# Mutating a minibinder against ApaG

The target is the Co2+/Mg2+ efflux protein ApaG from Gammaproteobacteria: MSSKIPVDVVAQPEFLGRHEGKFAFSYTIHITNRSRQGITLRNRHWIITHADGTVEEVIGEGVIGKTPALGPGKSFSYTSGAVIPTPVGSMRGSYGFVTDEGQSFRADIPEFTLHTPDAPLH

The starting design is a 90-residue minibinder: QRRRRFSREERREIMFRILVIAAEEEERERRERGEEEEEEERSRGDVLVFLYDFAEIIARLEAIDPEQVRRAMERLARLLLQRARQQQQQ

The two are predicted to dock like this:
Amino acid sequence: MSSKIPVDVVAQPEFLGRHEGKFAFSYTIHITNRSRQGITLRNRHWIITHADGTVEEVIGEGVIGKTPALGPGKSFSYTSGAVIPTPVGSMRGSYGFVTDEGQSFRADIPEFTLHTPDAPLH
Amino acid sequence: QRRRRFSREERREIMFRILVIAAEEEERERRERGEEEEEEERSRGDVLVFLYDFAEIIARLEAIDPEQVRRAMERLARLLLQRARQQQQQ
């Protein structure tokens, strides 16, 4: 099995500032339904990794209190935030969807880096 | 009375302030619980991932009197902190 229901996920992080040893970021997520089917977002799973190797997970229904439905070719976007204890970290994960026909599947959230402008990157 | 509209720079500042207030409140609540932390646990325990759309937050703040915005931001930051704690499971 190699084919997936095509859903594009793009993340745009932004450093907002630092406060007492913590680092605040926003991230804007763009989700586009590239399939010919209607789909509805049901849940999300985030995996957050700090520069020190610590891993945390967030699992929940919907996103931002919503379960958006996307017809073919439609998009949904939202902006949220994260505060981490290191100047560099990363986020990745997946969204759970169901099609109008009742099929469940997951769409990957490609890993993106949260970093301050002056932090060294590899 | 005319509704306030925030510029792009003001929206970024509001997002930052809300996140900062939530982080300060989380730190205060940790101290009030009397939790003793090793440095490693303190580092791991400081991640907050918010689950609310900032566009919706900005719209709510634009709908109130400017003099109430600071107090509203404080209430929203506490609410967001509560939601973040419910969603972060290890």

The site is made mostly of the target's β-strands. Binder helix 1 lays R12, M15, F16 and L19 across a surface that includes target E14, L16, A24 and V83. A long binder loop then runs beside the target strand from T79 to V83, with binder L48, F50 and, in helix 3, F54 making backbone-to-backbone hydrogen bonds. Helix 4 reaches target R44 and V58.

Every structure and outcome here is a computed view of the interface, and none was measured in the lab. Residues belong to the binder unless I assign them to the target.

## Design 1: F16L/R44K/V47A/F54Y

The way I read the prediction, F16L/R44K/V47A/F54Y is a loss for binding relative to the start. Leucine at 16 still reaches target L16 and G17, but gives up target R18 and A24. K44 lets go of target T54, A47 loses target E56, and Y54 loses the backbone hydrogen bond to target T79. Thinner packing is a plausible cause, though I cannot single out one mutation. The starting design stays.

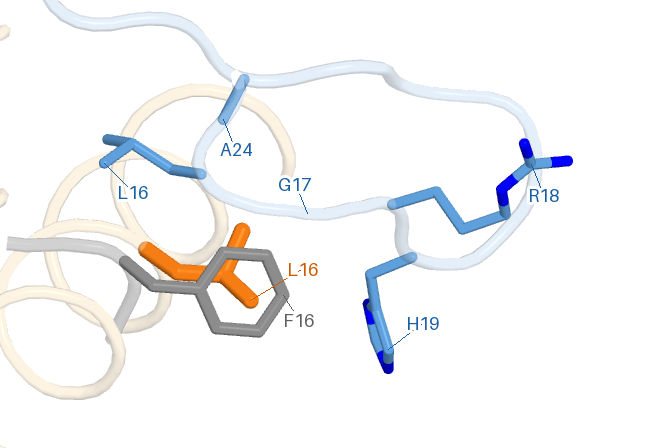
F16L beside target L16, G17, R18 and A24, with the old side chain in gray, the new one in orange and target residues in blue. Dashes in these pictures mark polar contacts in a single prediction; the description keeps to bonds found in a majority of the models.

## Design 2: M15K

When M15K is modeled, the complex is about as stable as before. Methionine rests against target L16 and S26; lysine keeps the first contact and forms a salt bridge with target E14. Meanwhile R12 loses its own bridge to that glutamate, so this looks like one charge pair traded for another. The mutation is not kept.

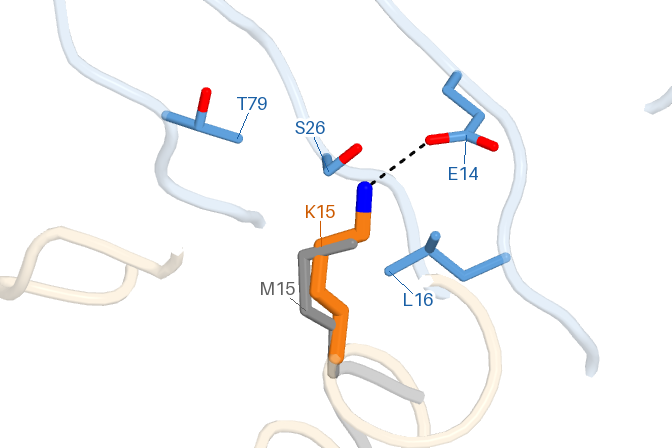
M15K with target E14, L16 and S26.

## Design 3: E24L/R44K/Q87N

Swapped into the best design so far, E24L/R44K/Q87N does not appreciably alter predicted binding. L24 stays against target H19, giving up a hydrogen bond but also removing a negative charge near target E20. The shorter N87 touches target R44 without hydrogen bonding to it, and K44 leaves target T54 to graze target E56. Small gains and losses may cancel, and the starting sequence stands.

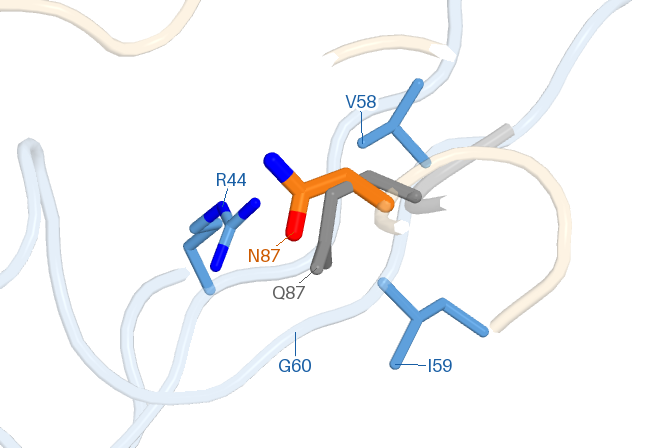
Q87N near target R44, V58 and I59.

## Design 4: D53L

As I see it, D53L is a large predicted loss for binding. Aspartate sits against target I64 and Y78 and hydrogen bonds to the backbone of target T79. With leucine, the binder can no longer be placed reliably. The two side chains are similar in shape, but leucine's cannot accept a hydrogen bond, so I infer that this polar contact anchors the end of the loop.

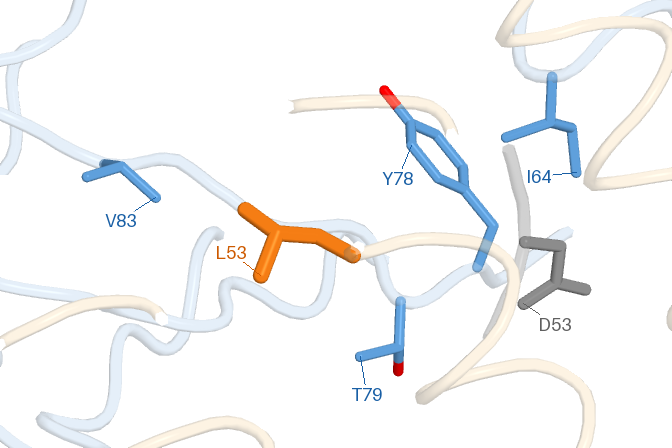
D53L laid onto the earlier design's pose, beside target I64, Y78 and T79.

## Design 5: Y52N/F54Y/Q88Y

With Y52N/F54Y/Q88Y, the modeled complex is destabilized. Position 52 loses its backbone hydrogen bond to target S80 and only skims the surface. Y54 keeps its pairing with target T79 but no longer lies against target S80, while Y88 meets target V58 as glutamine did. I suspect the looser hold around that serine, and none of the three goes forward.

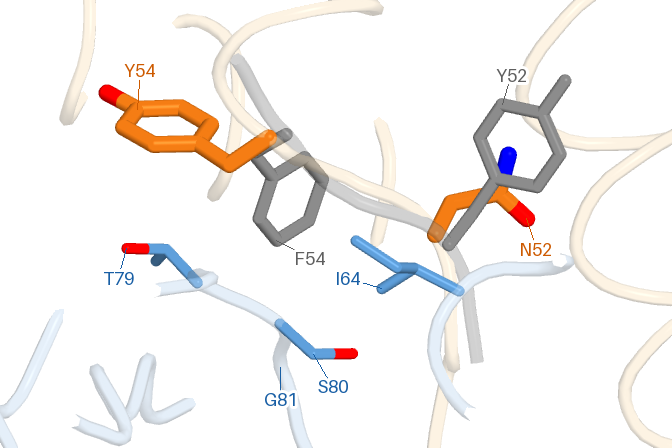
F54Y and Y52N around target I64, T79, S80 and G81.

## Design 6: R12Y/L19Y/L51I

Introduced together, R12Y/L19Y/L51I severely impairs predicted binding. Beforehand, R12 forms a salt bridge with target E14, L19 fits against target A24, G81 and V83, and L51 leans on target R44. The variant has no trustworthy pose from which to read new contacts. The lost charge, crowding at 19 or a β-branched residue in the loop could each contribute.

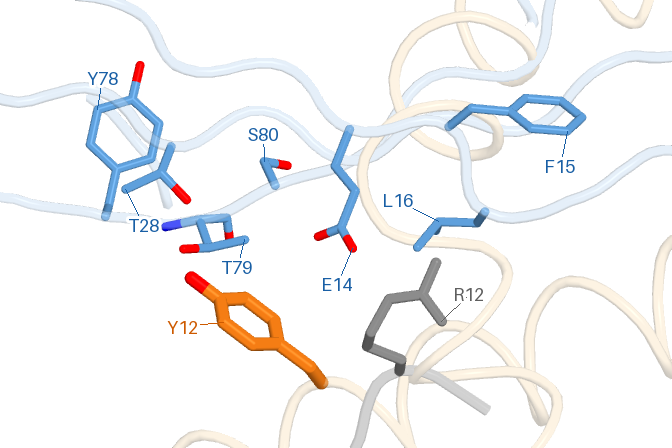
R12Y superimposed on the earlier design's pose, near target E14, F15 and L16.

## Design 7: Y52V

To my eye, Y52V is a gain for predicted binding. Position 52 makes the same backbone hydrogen bond to target S80 with either side chain. The differences lie elsewhere: V47 picks up target I48, V49 reaches target Y27, and Q87 settles against target R44, although D53 loses target Y78. Valine favors extended backbones, which may help the loop lie along the target strand. This becomes the best design so far.

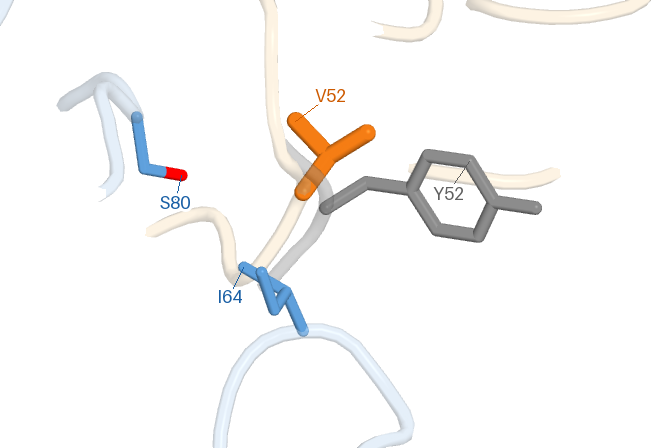
Y52V next to target I64 and S80.

## Design 8: S43G/R44G/D46Y/L51N

When S43G/R44G/D46Y/L51N is modeled, the complex is stabilized. N51 keeps leucine's contact with target R44, adds target V63 and hydrogen bonds to the backbone of target I64. Position 44, which has no steady partner in the Y52V design, now offers a backbone hydrogen bond to target K22. Y46 rests on that same lysine, replacing aspartate's glancing contacts, while position 43 remains free. The new hydrogen bonds are an attractive explanation, but neither is tested alone. All four mutations carry forward.

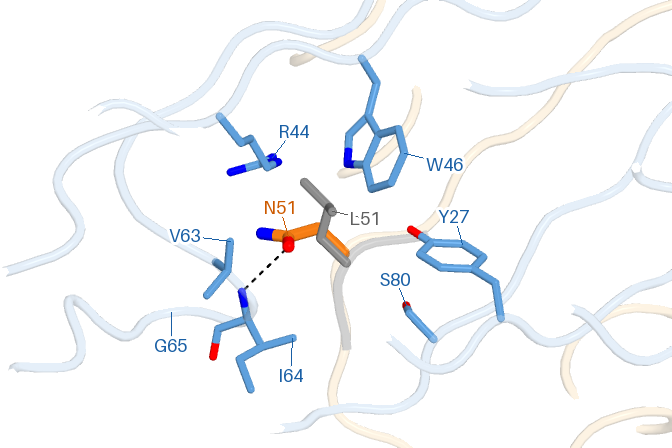
L51N among target R44, V63, I64 and G65.

## Design 9: G45N

Added to the best design so far, G45N leaves predicted binding essentially unchanged. Glycine only brushes target P85, and asparagine makes fuller contact with it. A little extra packing on this target loop apparently buys little, and G45 stays.

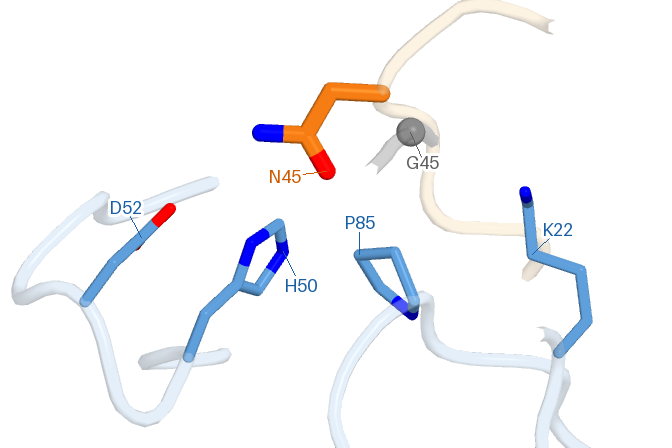
G45N near target K22, H50, D52 and P85.

## Design 10: E24Q/E41D/F50E/Q87K

I read E24Q/E41D/F50E/Q87K as a predicted loss for binding. F50 lies on target G81, with its backbone hydrogen bonded to target Y27, S80 and G81. Glutamate exchanges all that for a salt bridge with target R44 and a hydrogen bond to target W46. K87 also loses glutamine's bonds to target R44 and I59. Q24 still bonds to target H19, and position 41 stays off the interface. The new charge pair seems not to repay the lost backbone pairing, and the set is dropped.

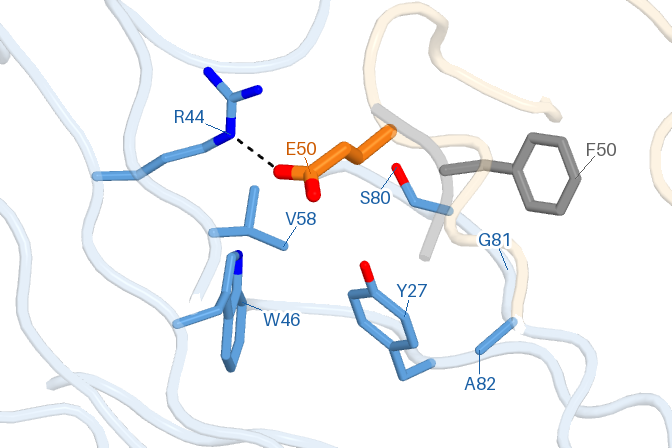
F50E with target Y27, R44, W46, S80 and G81.

## Design 11: F16M/G44K/N51R/Q87R

Modeling F16M/G44K/N51R/Q87R gives a strongly destabilized complex. R51 loses the hydrogen bond to target I64 and puts a positive charge beside target R44. R87 gives up the bonds to target R44 and I59, K44 loses the backbone bond to target K22, and M16 falls short of target A24. Three new cations at positions that faced basic residues look like a poor match, though their separate costs are unknown.

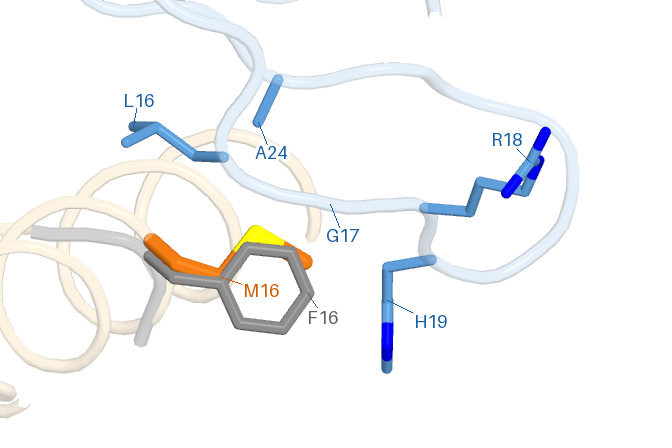
F16M against target L16, G17, R18 and A24.

## Design 12: Y46M/A55N/A84F

Swapped into the best design so far, Y46M/A55N/A84F boosts predicted binding. The mutated residues' own contacts do not explain why: M46 only grazes target K22, where tyrosine packed, along with target V83 to P85. N55 just reaches target T79, and F84, like alanine, has no steady partner. Elsewhere, A23 gains target K22 and V83, and R12 regains target L16, so helix 1 may seat better even as a few other contacts go. All three mutations are kept.

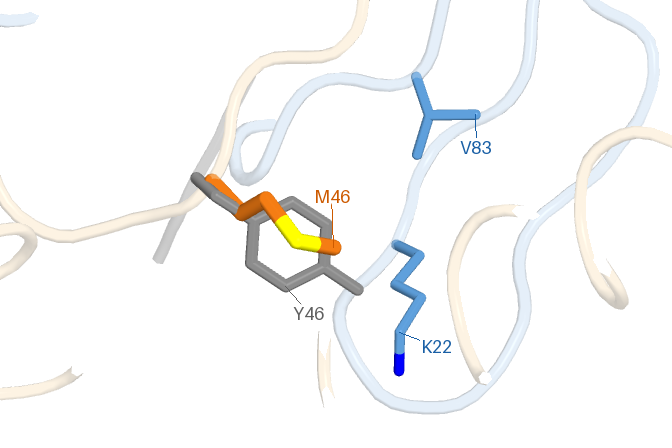
Y46M beside target K22 and V83.

## Design 13: R42N

The way I see it, R42N is a non-event for predicted binding. This helix 2 arginine scarcely reaches target T54, and asparagine makes no lasting contact. There is probably little here to lose, and R42 remains.

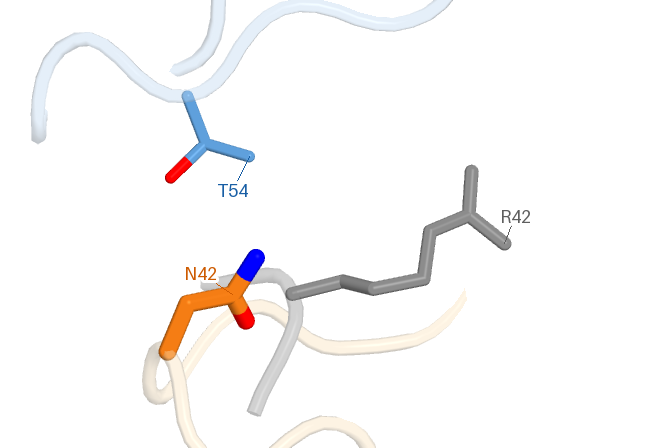
R42N near target T54, with the old binder laid onto the new pose.

## Design 14: R12E/F50R/F54W/Q87F

When R12E/F50R/F54W/Q87F is modeled, the complex is badly destabilized. No dependable pose emerges, so I can reason only from the old contacts. R12E reverses the charge facing target E14, and Q87F removes the amide that bonds to target R44. F50R and F54W alter two residues that pair with the target strand at G81 and T79. Several anchors are disturbed at once, and any of them could matter.

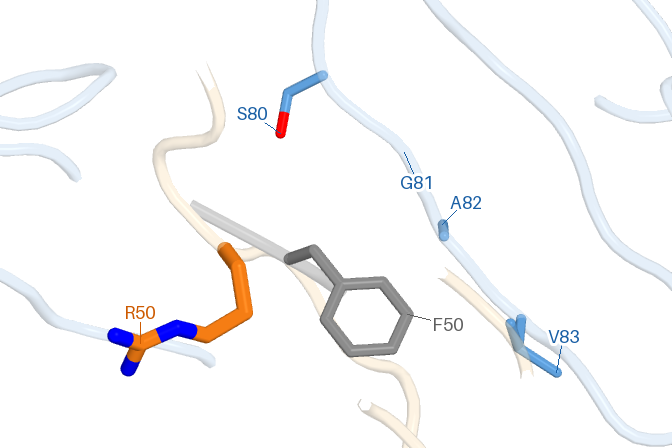
F50R by target S80, G81, A82 and V83.

## Design 15: F16Y/N51P/V52Y/N55E

Placed in the best design so far, F16Y/N51P/V52Y/N55E sharply impairs predicted binding. Y16 keeps phenylalanine's packing and adds a hydrogen bond to the backbone of target R18. P51 loses target R44 but has a backbone bond with target I64, which Y52 now touches too; position 55 still skims target T79. These contacts hardly explain so large a drop. However, V49 and F50 both lose target Y27, suggesting that proline, the returning tyrosine or both shift the loop.

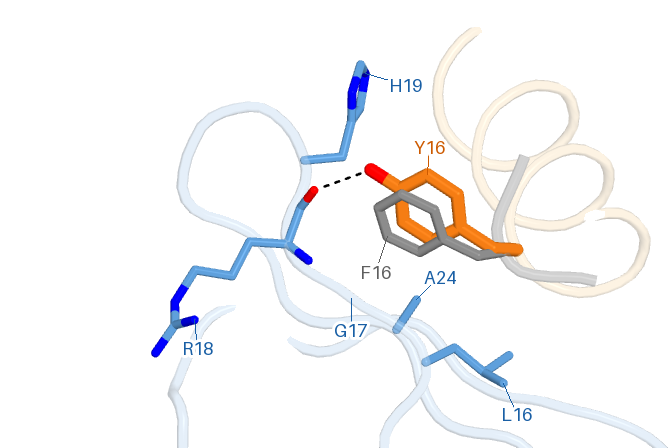
F16Y with target L16, G17, R18 and A24.

## Design 16: E24R/E27P/V49W

I take E24R/E27P/V49W to be a large loss for predicted binding. R24 loses the hydrogen bond to target H19, and P27 removes a salt bridge with target K22. W49 keeps target Y27 but trades target I48 and M91 for V58. Proline tends to disrupt helices, which would fit A23 losing target K22 and V83, but the bulky tryptophan may share the blame.

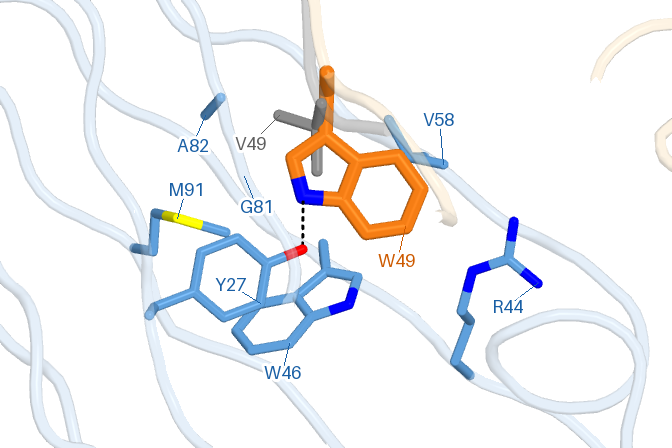
V49W among target Y27, V58 and M91.

## Design 17: V47T

With V47T, the stability of the modeled complex is essentially unaffected. Valine touches target H50, E56 and P85. The similarly shaped threonine keeps the glutamate contact, loses the proline and hydrogen bonds to the histidine. That seems an even exchange on a fairly polar patch, and V47 stays.

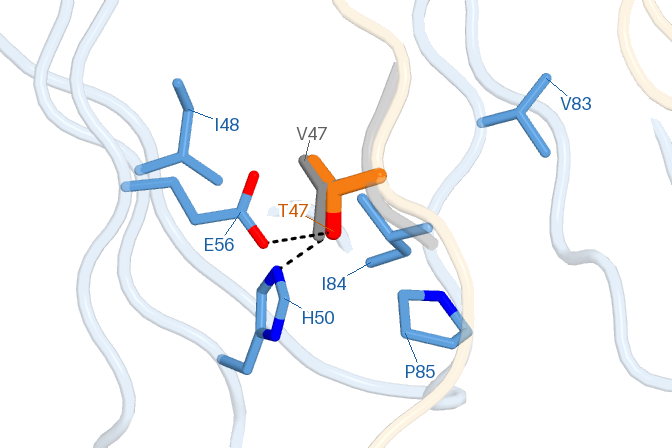
V47T beside target H50, E56 and P85.

## Design 18: V20T/E24D/G43S/V49F

Swapped into the best design so far, V20T/E24D/G43S/V49F makes no clear difference to predicted binding. T20 and D24 both maintain contact with target H19, and S43 loses only marginal contacts. F49 gives up target Y27 but retains target I48 and M91, which tryptophan did not. That may be why this ring is tolerated. The set is not adopted.

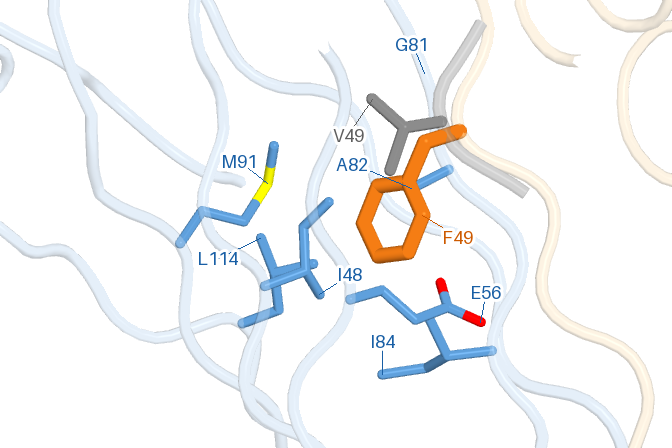
V49F near target I48, A82 and M91.

## Design 19: M46D/N51G/V52Y

By my reading, M46D/N51G/V52Y is a large predicted loss for binding. D46 gains a backbone hydrogen bond to target E56, but G51 loses both the packing on target R44 and the bond to target I64. Y52 keeps the backbone bond to target S80, while F50 loses its bond to target Y27 and E27 its salt bridge with target K22. I suspect a poorly seated loop, since glycine adds flexibility and V52Y undoes a mutation that helped on its own.

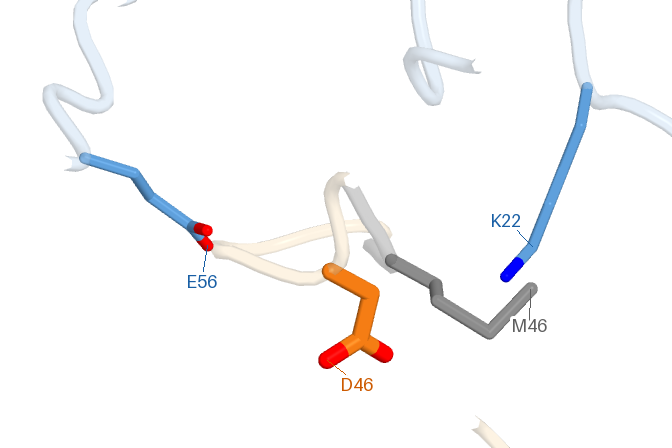
M46D with target K22 and E56.

## The final design

The overall best is design 12, predicted to bind far better than the start and with a confidently modeled interface. It carries S43G/R44G/D46M/L51N/Y52V/A55N/A84F, accumulated through designs 7, 8 and 12.

Its sequence is: QRRRRFSREERREIMFRILVIAAEEEERERRERGEEEEEEERGGGMVLVFNVDFNEIIARLEAIDPEQVRRAMERLARLLLQRFRQQQQQ

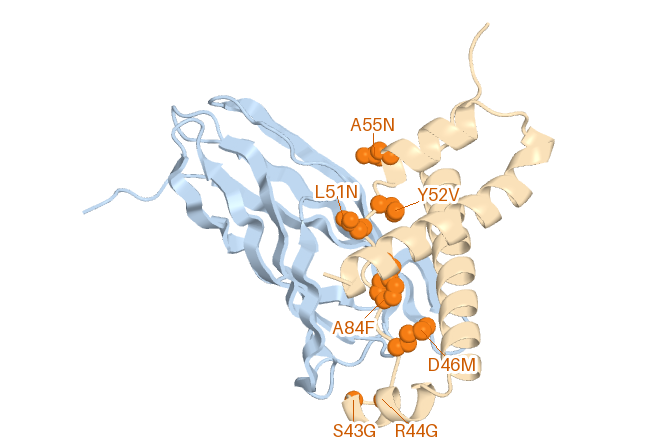
The whole final complex, with the target in pale blue, the binder in pale orange and side chains that differ from the start as orange spheres.

## What ApaG wants from a binder

The predictions favor an extended segment whose backbone pairs with target V83, G81 and T79 through binder L48, F50 and F54. The clearest side-chain preferences, each from a single mutation, are valine over tyrosine at 52 and a hydrogen-bonding aspartate over leucine at 53. Combined mutations point, less certainly, to phenylalanine at 50 and 54 and to asparagine at 51, where it reaches the backbone of target I64. Position 49 suits a hydrophobic residue touching target I48 and M91, and 47 accepts valine or threonine.

On helix 1, the favored designs keep hydrophobic F16 and L19 over target A24 and its neighbors, flanked by complementary charges: R12 for target E14 and E27 for target K22. On helix 4, Q87 supplies a neutral hydrogen-bonding partner for target R44. Positions 15, 42 and 45 tolerate the substitutions tried.

The predictions argue against leucine at 53 and, with the caution due to grouped mutations, against positive charges facing target R44 or K22, replacing R12, proline at 27 or 51, glycine at 51 and tryptophan at 49. They favor keeping the loop seated along the target strand over adding an isolated contact at its expense.